Mutating a minibinder against MxaD

The target is the MxaD protein from Pseudomonadota.

Target sequence: MLKRFLLIAALLLSVTPASAHGPTPHKVEESIVIAAAPSVVWEKLADFAGLAGWHPLVATCTVAAETASNVERTLTLRDGGALVESLDEMDAAGRSLSYRLIKPNLDSFPVSFYSATLTVSEAPNDGSTVRWSARFYRGDTGNYPPETLDDAAAQAAMTKFIQAGLGGLKEKTERR

Starting minibinder: MSDEEDEEILKQMVFSLADIASMSPAEARALMKWAKRALKKAKGNKRIREMFEQLEAAYRRRNQ

In silico complex, binder last:
Amino acid sequence: MLKRFLLIAALLLSVTPASAHGPTPHKVEESIVIAAAPSVVWEKLADFAGLAGWHPLVATCTVAAETASNVERTLTLRDGGALVESLDEMDAAGRSLSYRLIKPNLDSFPVSFYSATLTVSEAPNDGSTVRWSARFYRGDTGNYPPETLDDAAAQAAMTKFIQAGLGGLKEKTERR
Amino acid sequence: MSDEEDEEILKQMVFSLADIASMSPAEARALMKWAKRALKKAKGNKRIREMFEQLEAAYRRRNQ
């Protein structure tokens, strides 16, 4: 009788390896044209702690810890808890900054990891084009994520965050 | 440095290794700046050092 139980166990081992169904990498890239000079828009972005002043979905933002080569910000979402991000590079001459998630909060934002880049370039009529791109993975990187932590949830949350942020940046920097 | 922080570094290096070939030059440079800092913060962690070496090799290949 033991041999029949082993055959059942061997059948269960025929399930495909988890690595064949590993998490899908995602990318979102959005842009907006702002009727303000690139230097005016860049000044807002270059203030790494100032995110809550222009991003409508961010309630608070503070620079948490700073070492010789590491700048981290803690942000809280209006409808959620805290995330911690680390600055990868600030290039003032190129008007580019890059950062990444180092402490996720899956109850508040269904993304396990992201890295992102914001750039400001010239646009007609002394305007600016702001481009915001992010690379990310879903909150539950296992093979069978719940709907709240699946690929669609991550895509929707990141797209909403970026679109709302670009709109808020436009509102706070445009000439009026 | 805690074991939890080291596991997060490893996870991010693994994800980055999968993406690095499709990154722009600016994205890849920002990644390598982070990875070098992460390696220094995790000094003595052999798993992180080995993953960093794979990441650095992939970075060099995309720049050829």

All structures and binding effects here are computed predictions, not laboratory measurements.

1. Suppose the binder carries Glu8→Asp + Leu31→Tyr + Arg37→Met. Glu8 grazes target Leu101, Leu31 grazes target Arg100, and Arg37 forms a salt bridge with target Asp88 and hydrogen bonds to the nearby backbone. Is predicted binding poorer? Result: Yes, far poorer, so the starting design stays. No reliable complex emerges. Methionine cannot make Arg37's polar bonds, a plausible cause, though three residues change together.

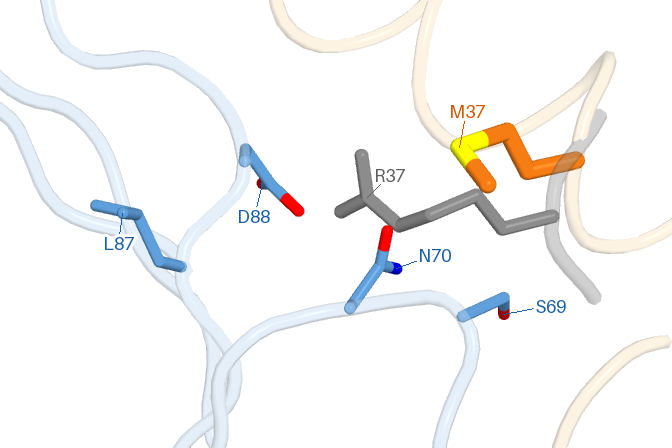
Arg37→Met near target Ser69, Leu87 and Asp88, with the old side chain gray, the new one orange and target residues blue. Dashes in these pictures mark polar contacts in a single prediction; the text counts only contacts that most of the models share.

2. How does Glu27→Asp + Leu31→Val change predicted affinity? Both sit in the binder's second helix, where Glu27 pairs with target Arg135 and Leu31 brushes target Arg100. Result: It probably lowers it sharply, and both are dropped. The binder's placement becomes uncertain. Aspartate keeps the charge but may lack the reach.

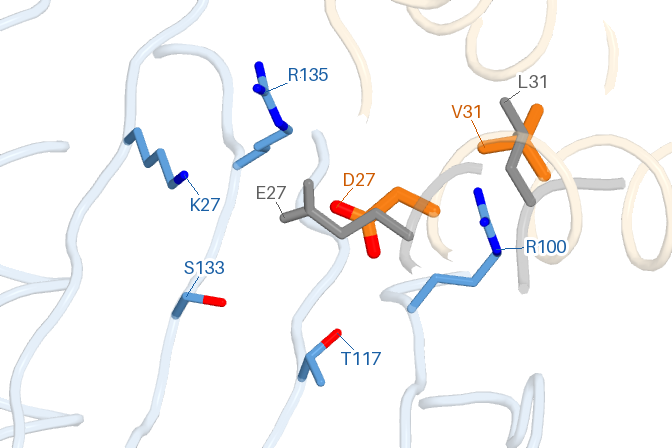
Glu27→Asp + Leu31→Val near target Arg100 and Arg135.

3. Should we expect Leu31→Val + Lys41→Met to leave binding intact, or change it? Leu31 only skims target Arg100, and Lys41 target Asn70 and Glu72. Result: Change it, for the worse, so neither is kept. Both new side chains remain marginal contacts. Losing a positive charge near Glu72 may matter, but the contacts explain little.

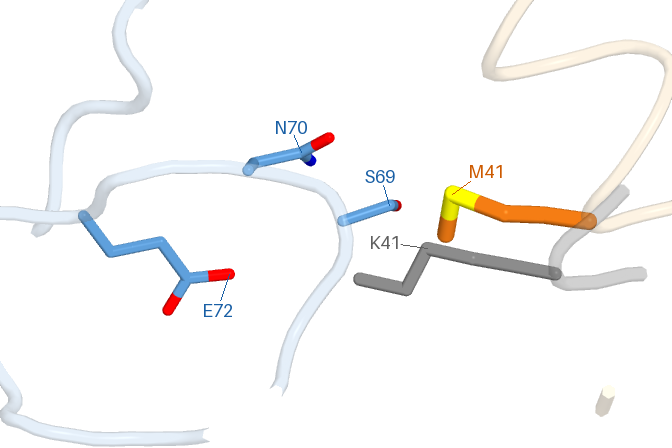
Lys41→Met near target Ser69, Asn70 and Glu72.

4. Suppose we make Glu27→Asp + Ala30→Val + Leu31→Phe. Glu27 bridges to target Arg135, while Ala30 lightly meets target Asp88 and Glu89, and Leu31 target Arg100. Does modelled binding weaken? Result: Yes, and the set is discarded. Val30 settles against Asp88, but Asp27 loses the salt bridge, supporting the idea that it is too short.

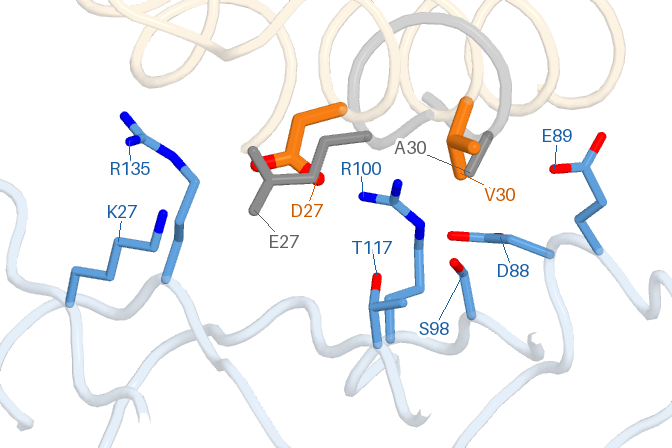
Glu27→Asp + Ala30→Val near target Asp88, Glu89 and Arg135.

5. What does Phe15→Met + Lys33→Asn do to predicted affinity? Phe15, in the first helix, rests against target Pro23, Phe113 and Tyr137; Lys33 pairs with target Glu89. Result: It probably lowers it, so the starting design stands. Met15 gives up Pro23 and neutral Asn33 loses the salt bridge. Either loss could be responsible.

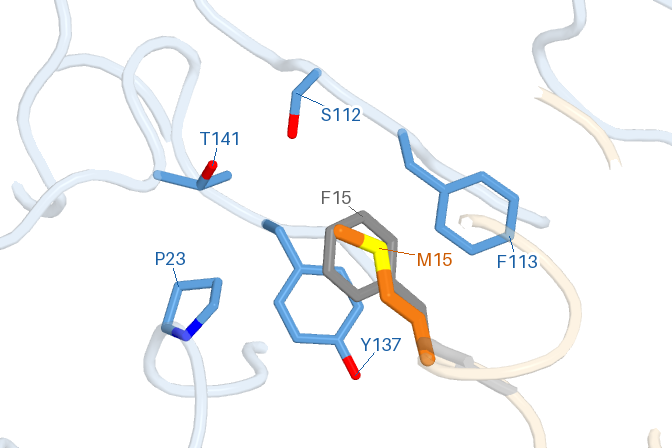
Phe15→Met near target Pro23, Phe113 and Tyr137.

6. Is Glu8→Ile + Ala30→Leu expected to preserve binding or alter it? Glu8 makes glancing contact with target Leu101, Ile102 and Ser112, as Ala30 does with target Asp88, Glu89 and Ser98. Result: Alter it, much for the better, making this the best design so far. Ile8 lies against target Pro104 and Leu30 against Glu89. Greasy side chains likely fill underused space, outweighing binder Ser22's lost hydrogen bonds to target Arg135, though the credit cannot be divided.

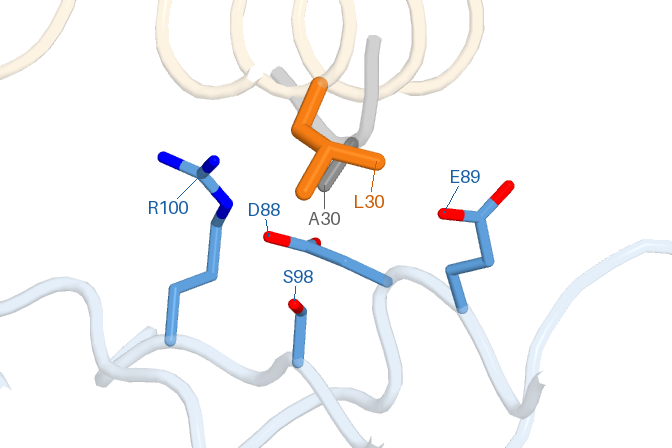
Ala30→Leu near target Asp88, Glu89 and Ser98.

7. Suppose Phe15→Ala + Ala18→Ile + Leu31→Phe are added. Phe15 now covers target Pro23, Tyr137 and Thr141; Ala18 just reaches target Gly22, and Leu31 target Arg100. Is the predicted binding weaker? Result: Yes, much weaker, and none is retained. Phe31 reaches target Phe113, but Ile18 adds little and Ala15 hardly meets its neighbours, probably leaving a hollow.

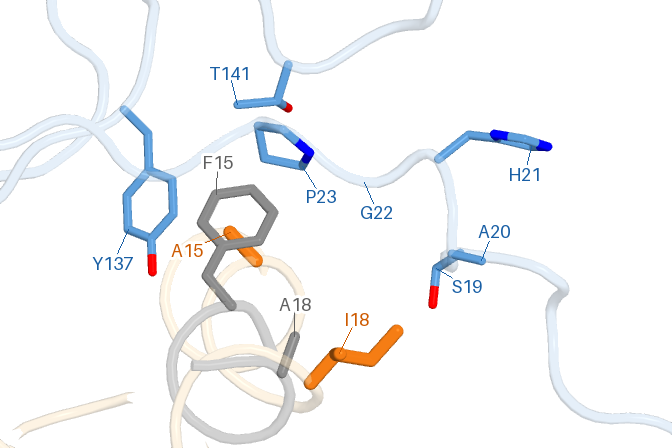
Phe15→Ala + Ala18→Ile near target Gly22, Pro23 and Tyr137.

8. How does Phe15→Leu + Ala26→Lys affect computed affinity? Phe15 leans on target Pro23, Tyr137 and Thr141, while Ala26 has no consistent partner. Result: It probably raises it, and both join the best design so far. Leu15 keeps those contacts, so an aromatic ring seems unnecessary. Lys26 adds a hydrogen bond to target Ser96, a possible source of the gain.

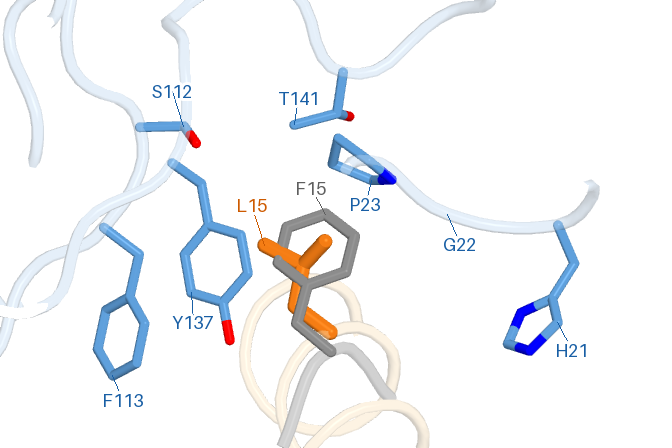
Phe15→Leu near target Pro23, Tyr137 and Thr141.

9. Should we expect binding to hold or shift with Ile8→Tyr + Ala18→Lys + Trp34→Arg? Ile8 contacts target Pro104, Ala18 has no steady partner, and Trp34 lies against target Arg100. Result: Shift, much for the worse, so the round 8 design stays. No dependable binding arrangement is found. Placing one arginine beside another may cause repulsion, but this round cannot separate the mutations.

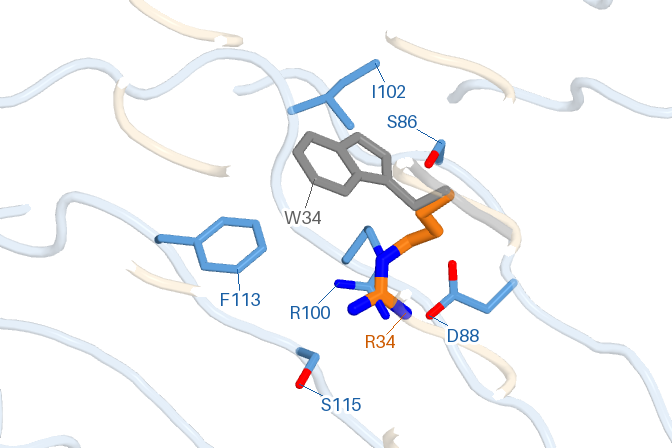
Trp34→Arg, overlaid on the earlier design's pose, near target Asp88 and Arg100.

10. Suppose only Ile8→Tyr + Trp34→Arg are made, replacing the residues against target Pro104 and Arg100. Does predicted binding suffer? Result: Yes, badly, and the pair is dropped. Tyr8 gains target Ile102, Phe113 and a hydrogen bond to the Ser112 backbone. Arg34 pairs with target Asp88 but sits near Arg100's like charge, making it the likelier culprit.

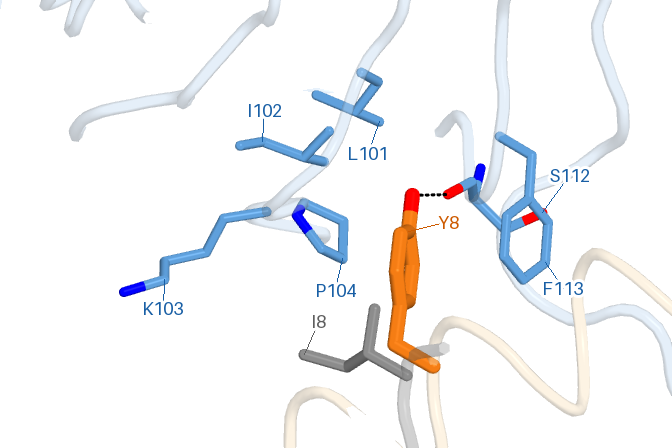
Ile8→Tyr near target Ile102, Pro104, Ser112 and Phe113.

11. How does Leu31→Glu + Trp34→Arg change modelled affinity? Leu31 brushes target Arg100, and Trp34 presses against it. Result: It probably lowers it greatly, so neither is kept. The complex is too uncertain to interpret. Trp34→Arg is common to rounds 9 to 11, suggesting that the tryptophan's broad, uncharged ring matters.

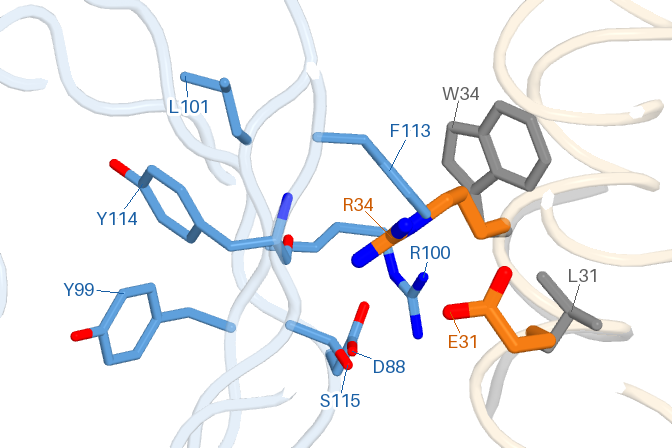
Leu31→Glu + Trp34→Arg, overlaid on the earlier design's pose, near target Asp88, Arg100 and Phe113.

12. Is Glu5→Leu + Glu27→Lys predicted to leave binding intact, or change it? Glu5 forms a salt bridge with target Lys103, and Glu27 with target Arg135. Result: Change it, much for the worse, and both are set aside. The binder finds no convincing position. Removing both acids and putting a positive charge near Arg135 probably spoils the charge match.

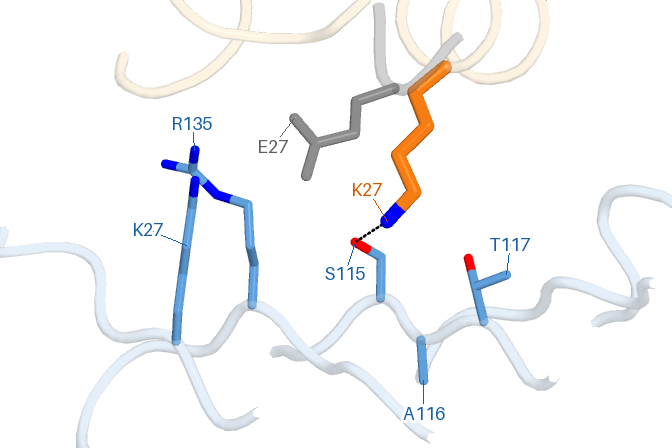
Binder Glu27→Lys near target Lys27, Thr117 and Arg135.

13. Suppose we introduce Gln12→Leu + Met23→Ser. Gln12 hydrogen-bonds to the backbone of target Leu101 and touches Phe113; Met23, in the loop after the first helix, rests on target Arg135. Is expected binding poorer? Result: Yes, far poorer, so both are discarded. No trustworthy complex forms. Serine may be too small to cover Arg135, or branched leucine may fit badly.

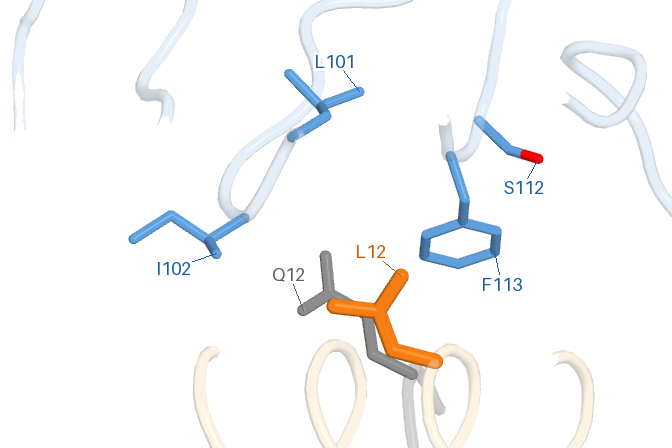
Gln12→Leu near target Leu101 and Phe113.

14. What happens to predicted affinity with Asp19→Glu + Leu31→Trp? Asp19 touches target Pro25 and hydrogen-bonds to Tyr137, while Leu31 grazes target Arg100. Result: It probably falls steeply, and neither carries forward. Glu19 trades the hydrogen bond for a salt bridge with target Arg135, and Trp31 spreads over Arg100, Phe113 and Ser115. Despite these additions, the lost bond or the extra bulk may spoil the fit.

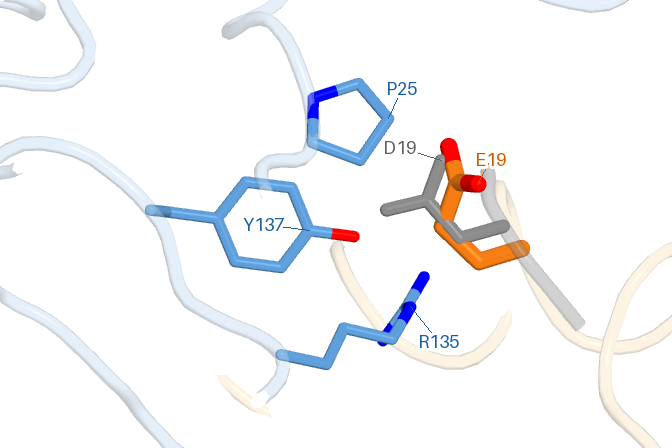
Asp19→Glu near target Pro25, Arg135 and Tyr137.

15. Should we expect Gln12→Met + Leu30→Pro + Lys33→Arg to preserve binding or alter it? Gln12 bonds to the backbone of target Leu101, Lys33 to that of target Asp88, and Leu30 covers Asp88 and Glu89. Result: Alter it, much for the worse, so the set is dropped. Met12 loses its hydrogen bond, while Arg33 keeps its own. Proline may distort the second helix, since binder Lys26 and Arg29 also lose their links to target Ser96 and Glu89.

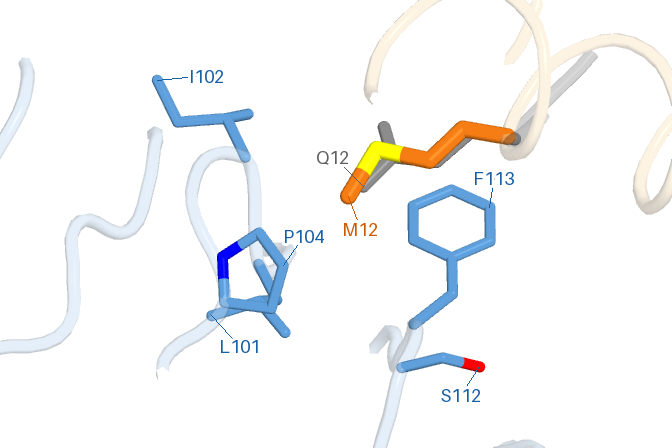
Gln12→Met near target Leu101, Ile102 and Phe113.

16. Suppose Asp19→Met + Leu31→Tyr are present. Asp19 hydrogen-bonds to target Tyr137, and Leu31 skims target Arg100. Does computed binding weaken? Result: Yes, greatly, and the round 8 design remains. Tyr31 bonds to target Ser115, but Met19 loses Tyr137 and the binder shifts position. As in round 14, the lost hydrogen bond and a bulky ring at 31 are both suspects.

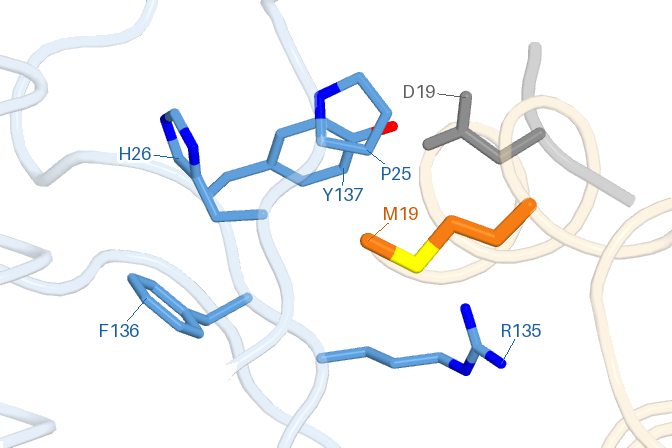
Asp19→Met near target Pro25, Arg135 and Tyr137.

17. How does Gln12→Met + Lys46→Pro change predicted affinity? Gln12 engages target Phe113 and the Leu101 backbone; Lys46, in the third helix, has no regular target contact. Result: It probably leaves it about unchanged, and the pair is not adopted. Met12 nestles against target Ile102 and Phe113, perhaps offsetting the lost hydrogen bond, while Pro46 stays clear. This points to Pro30 or Arg33 as the trouble in round 15.

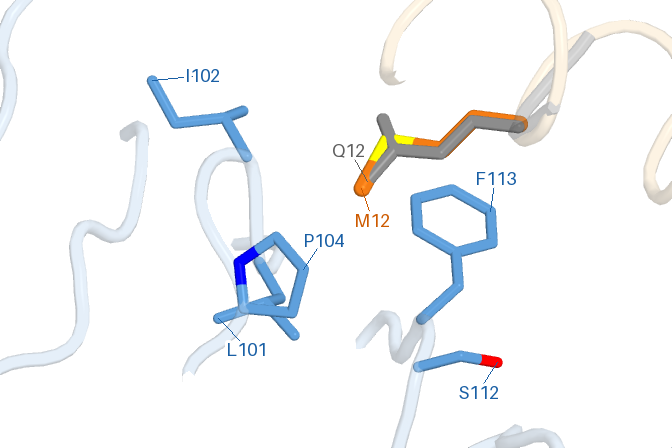
Gln12→Met near target Leu101, Ile102 and Phe113.

18. Should we expect Ile8→Tyr + Ala18→Lys + Leu31→Glu to leave binding intact, or change it? Ile8 sits on target Pro104, Ala18 lacks a steady partner, and Leu31 grazes target Arg100. Result: Change it, for the better, and all three are kept. Tyr8 repeats its round 10 contacts, Lys18 lies along target His21 and Gly22 and bonds to the Pro23 backbone, and Glu31 forms a salt bridge with Arg100. Each could contribute. All appeared earlier alongside Trp34→Arg, which further implicates that mutation.

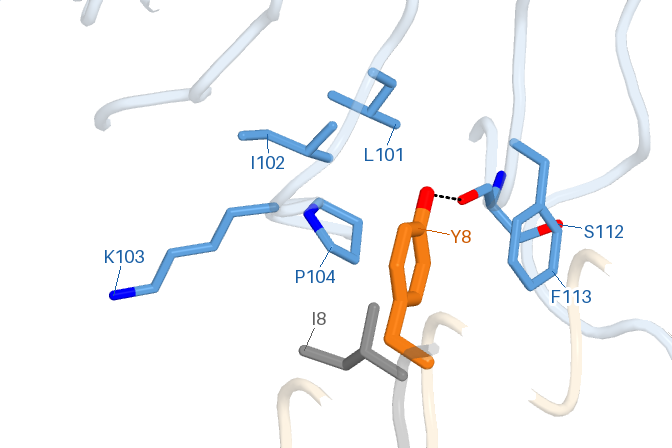
Ile8→Tyr near target Ile102, Pro104, Ser112 and Phe113.

The round 18 design is the best overall, with a confidently modelled interface and far better predicted binding than the start. It carries Glu8→Tyr + Phe15→Leu + Ala18→Lys + Ala26→Lys + Ala30→Leu + Leu31→Glu.

Final minibinder: MSDEEDEYILKQMVLSLKDIASMSPKEARLEMKWAKRALKKAKGNKRIREMFEQLEAAYRRRNQ

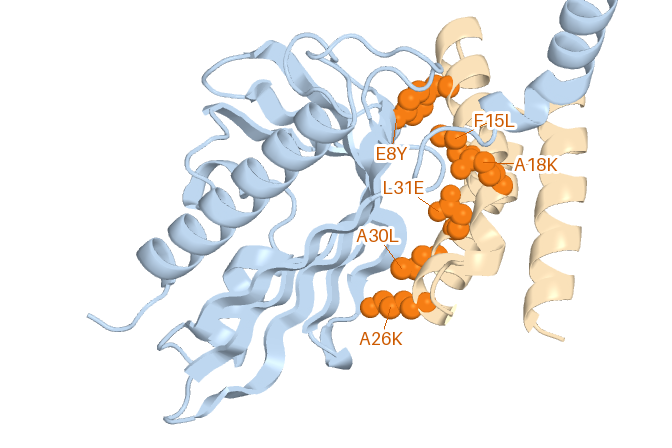
The final complex, with the target pale blue, the binder pale orange and side chains that differ from the start as orange spheres.

So what does MxaD want? On the binder's first helix, the predictions favor substantial hydrophobic side chains: tyrosine or isoleucine at 8 against target Pro104, and leucine at 15 against target Pro23, Phe113 and Tyr137. Position 12 accepts glutamine or methionine. Lys18 reaches the target backbone, Asp19 bonds to target Tyr137, and Met23 in the following loop covers target Arg135.

On the second helix, they favor complementary charges. Binder Arg29, Lys33, Arg37 and Lys41 meet the target's acidic Asp88, Glu89 and Glu72, while binder Glu27 and Glu31 end up paired with target Lys27 and Arg100. Lys26 bonds to target Ser96, and Leu30 and Trp34 supply close packing against target Glu89 and Arg100.

The predictions argue most consistently against arginine at binder position 34. They also disfavor alanine at 15, proline at 30, valine or aromatic rings at 31, and replacing Asp19, Glu27 or Arg37, although each of these was tried only alongside other mutations.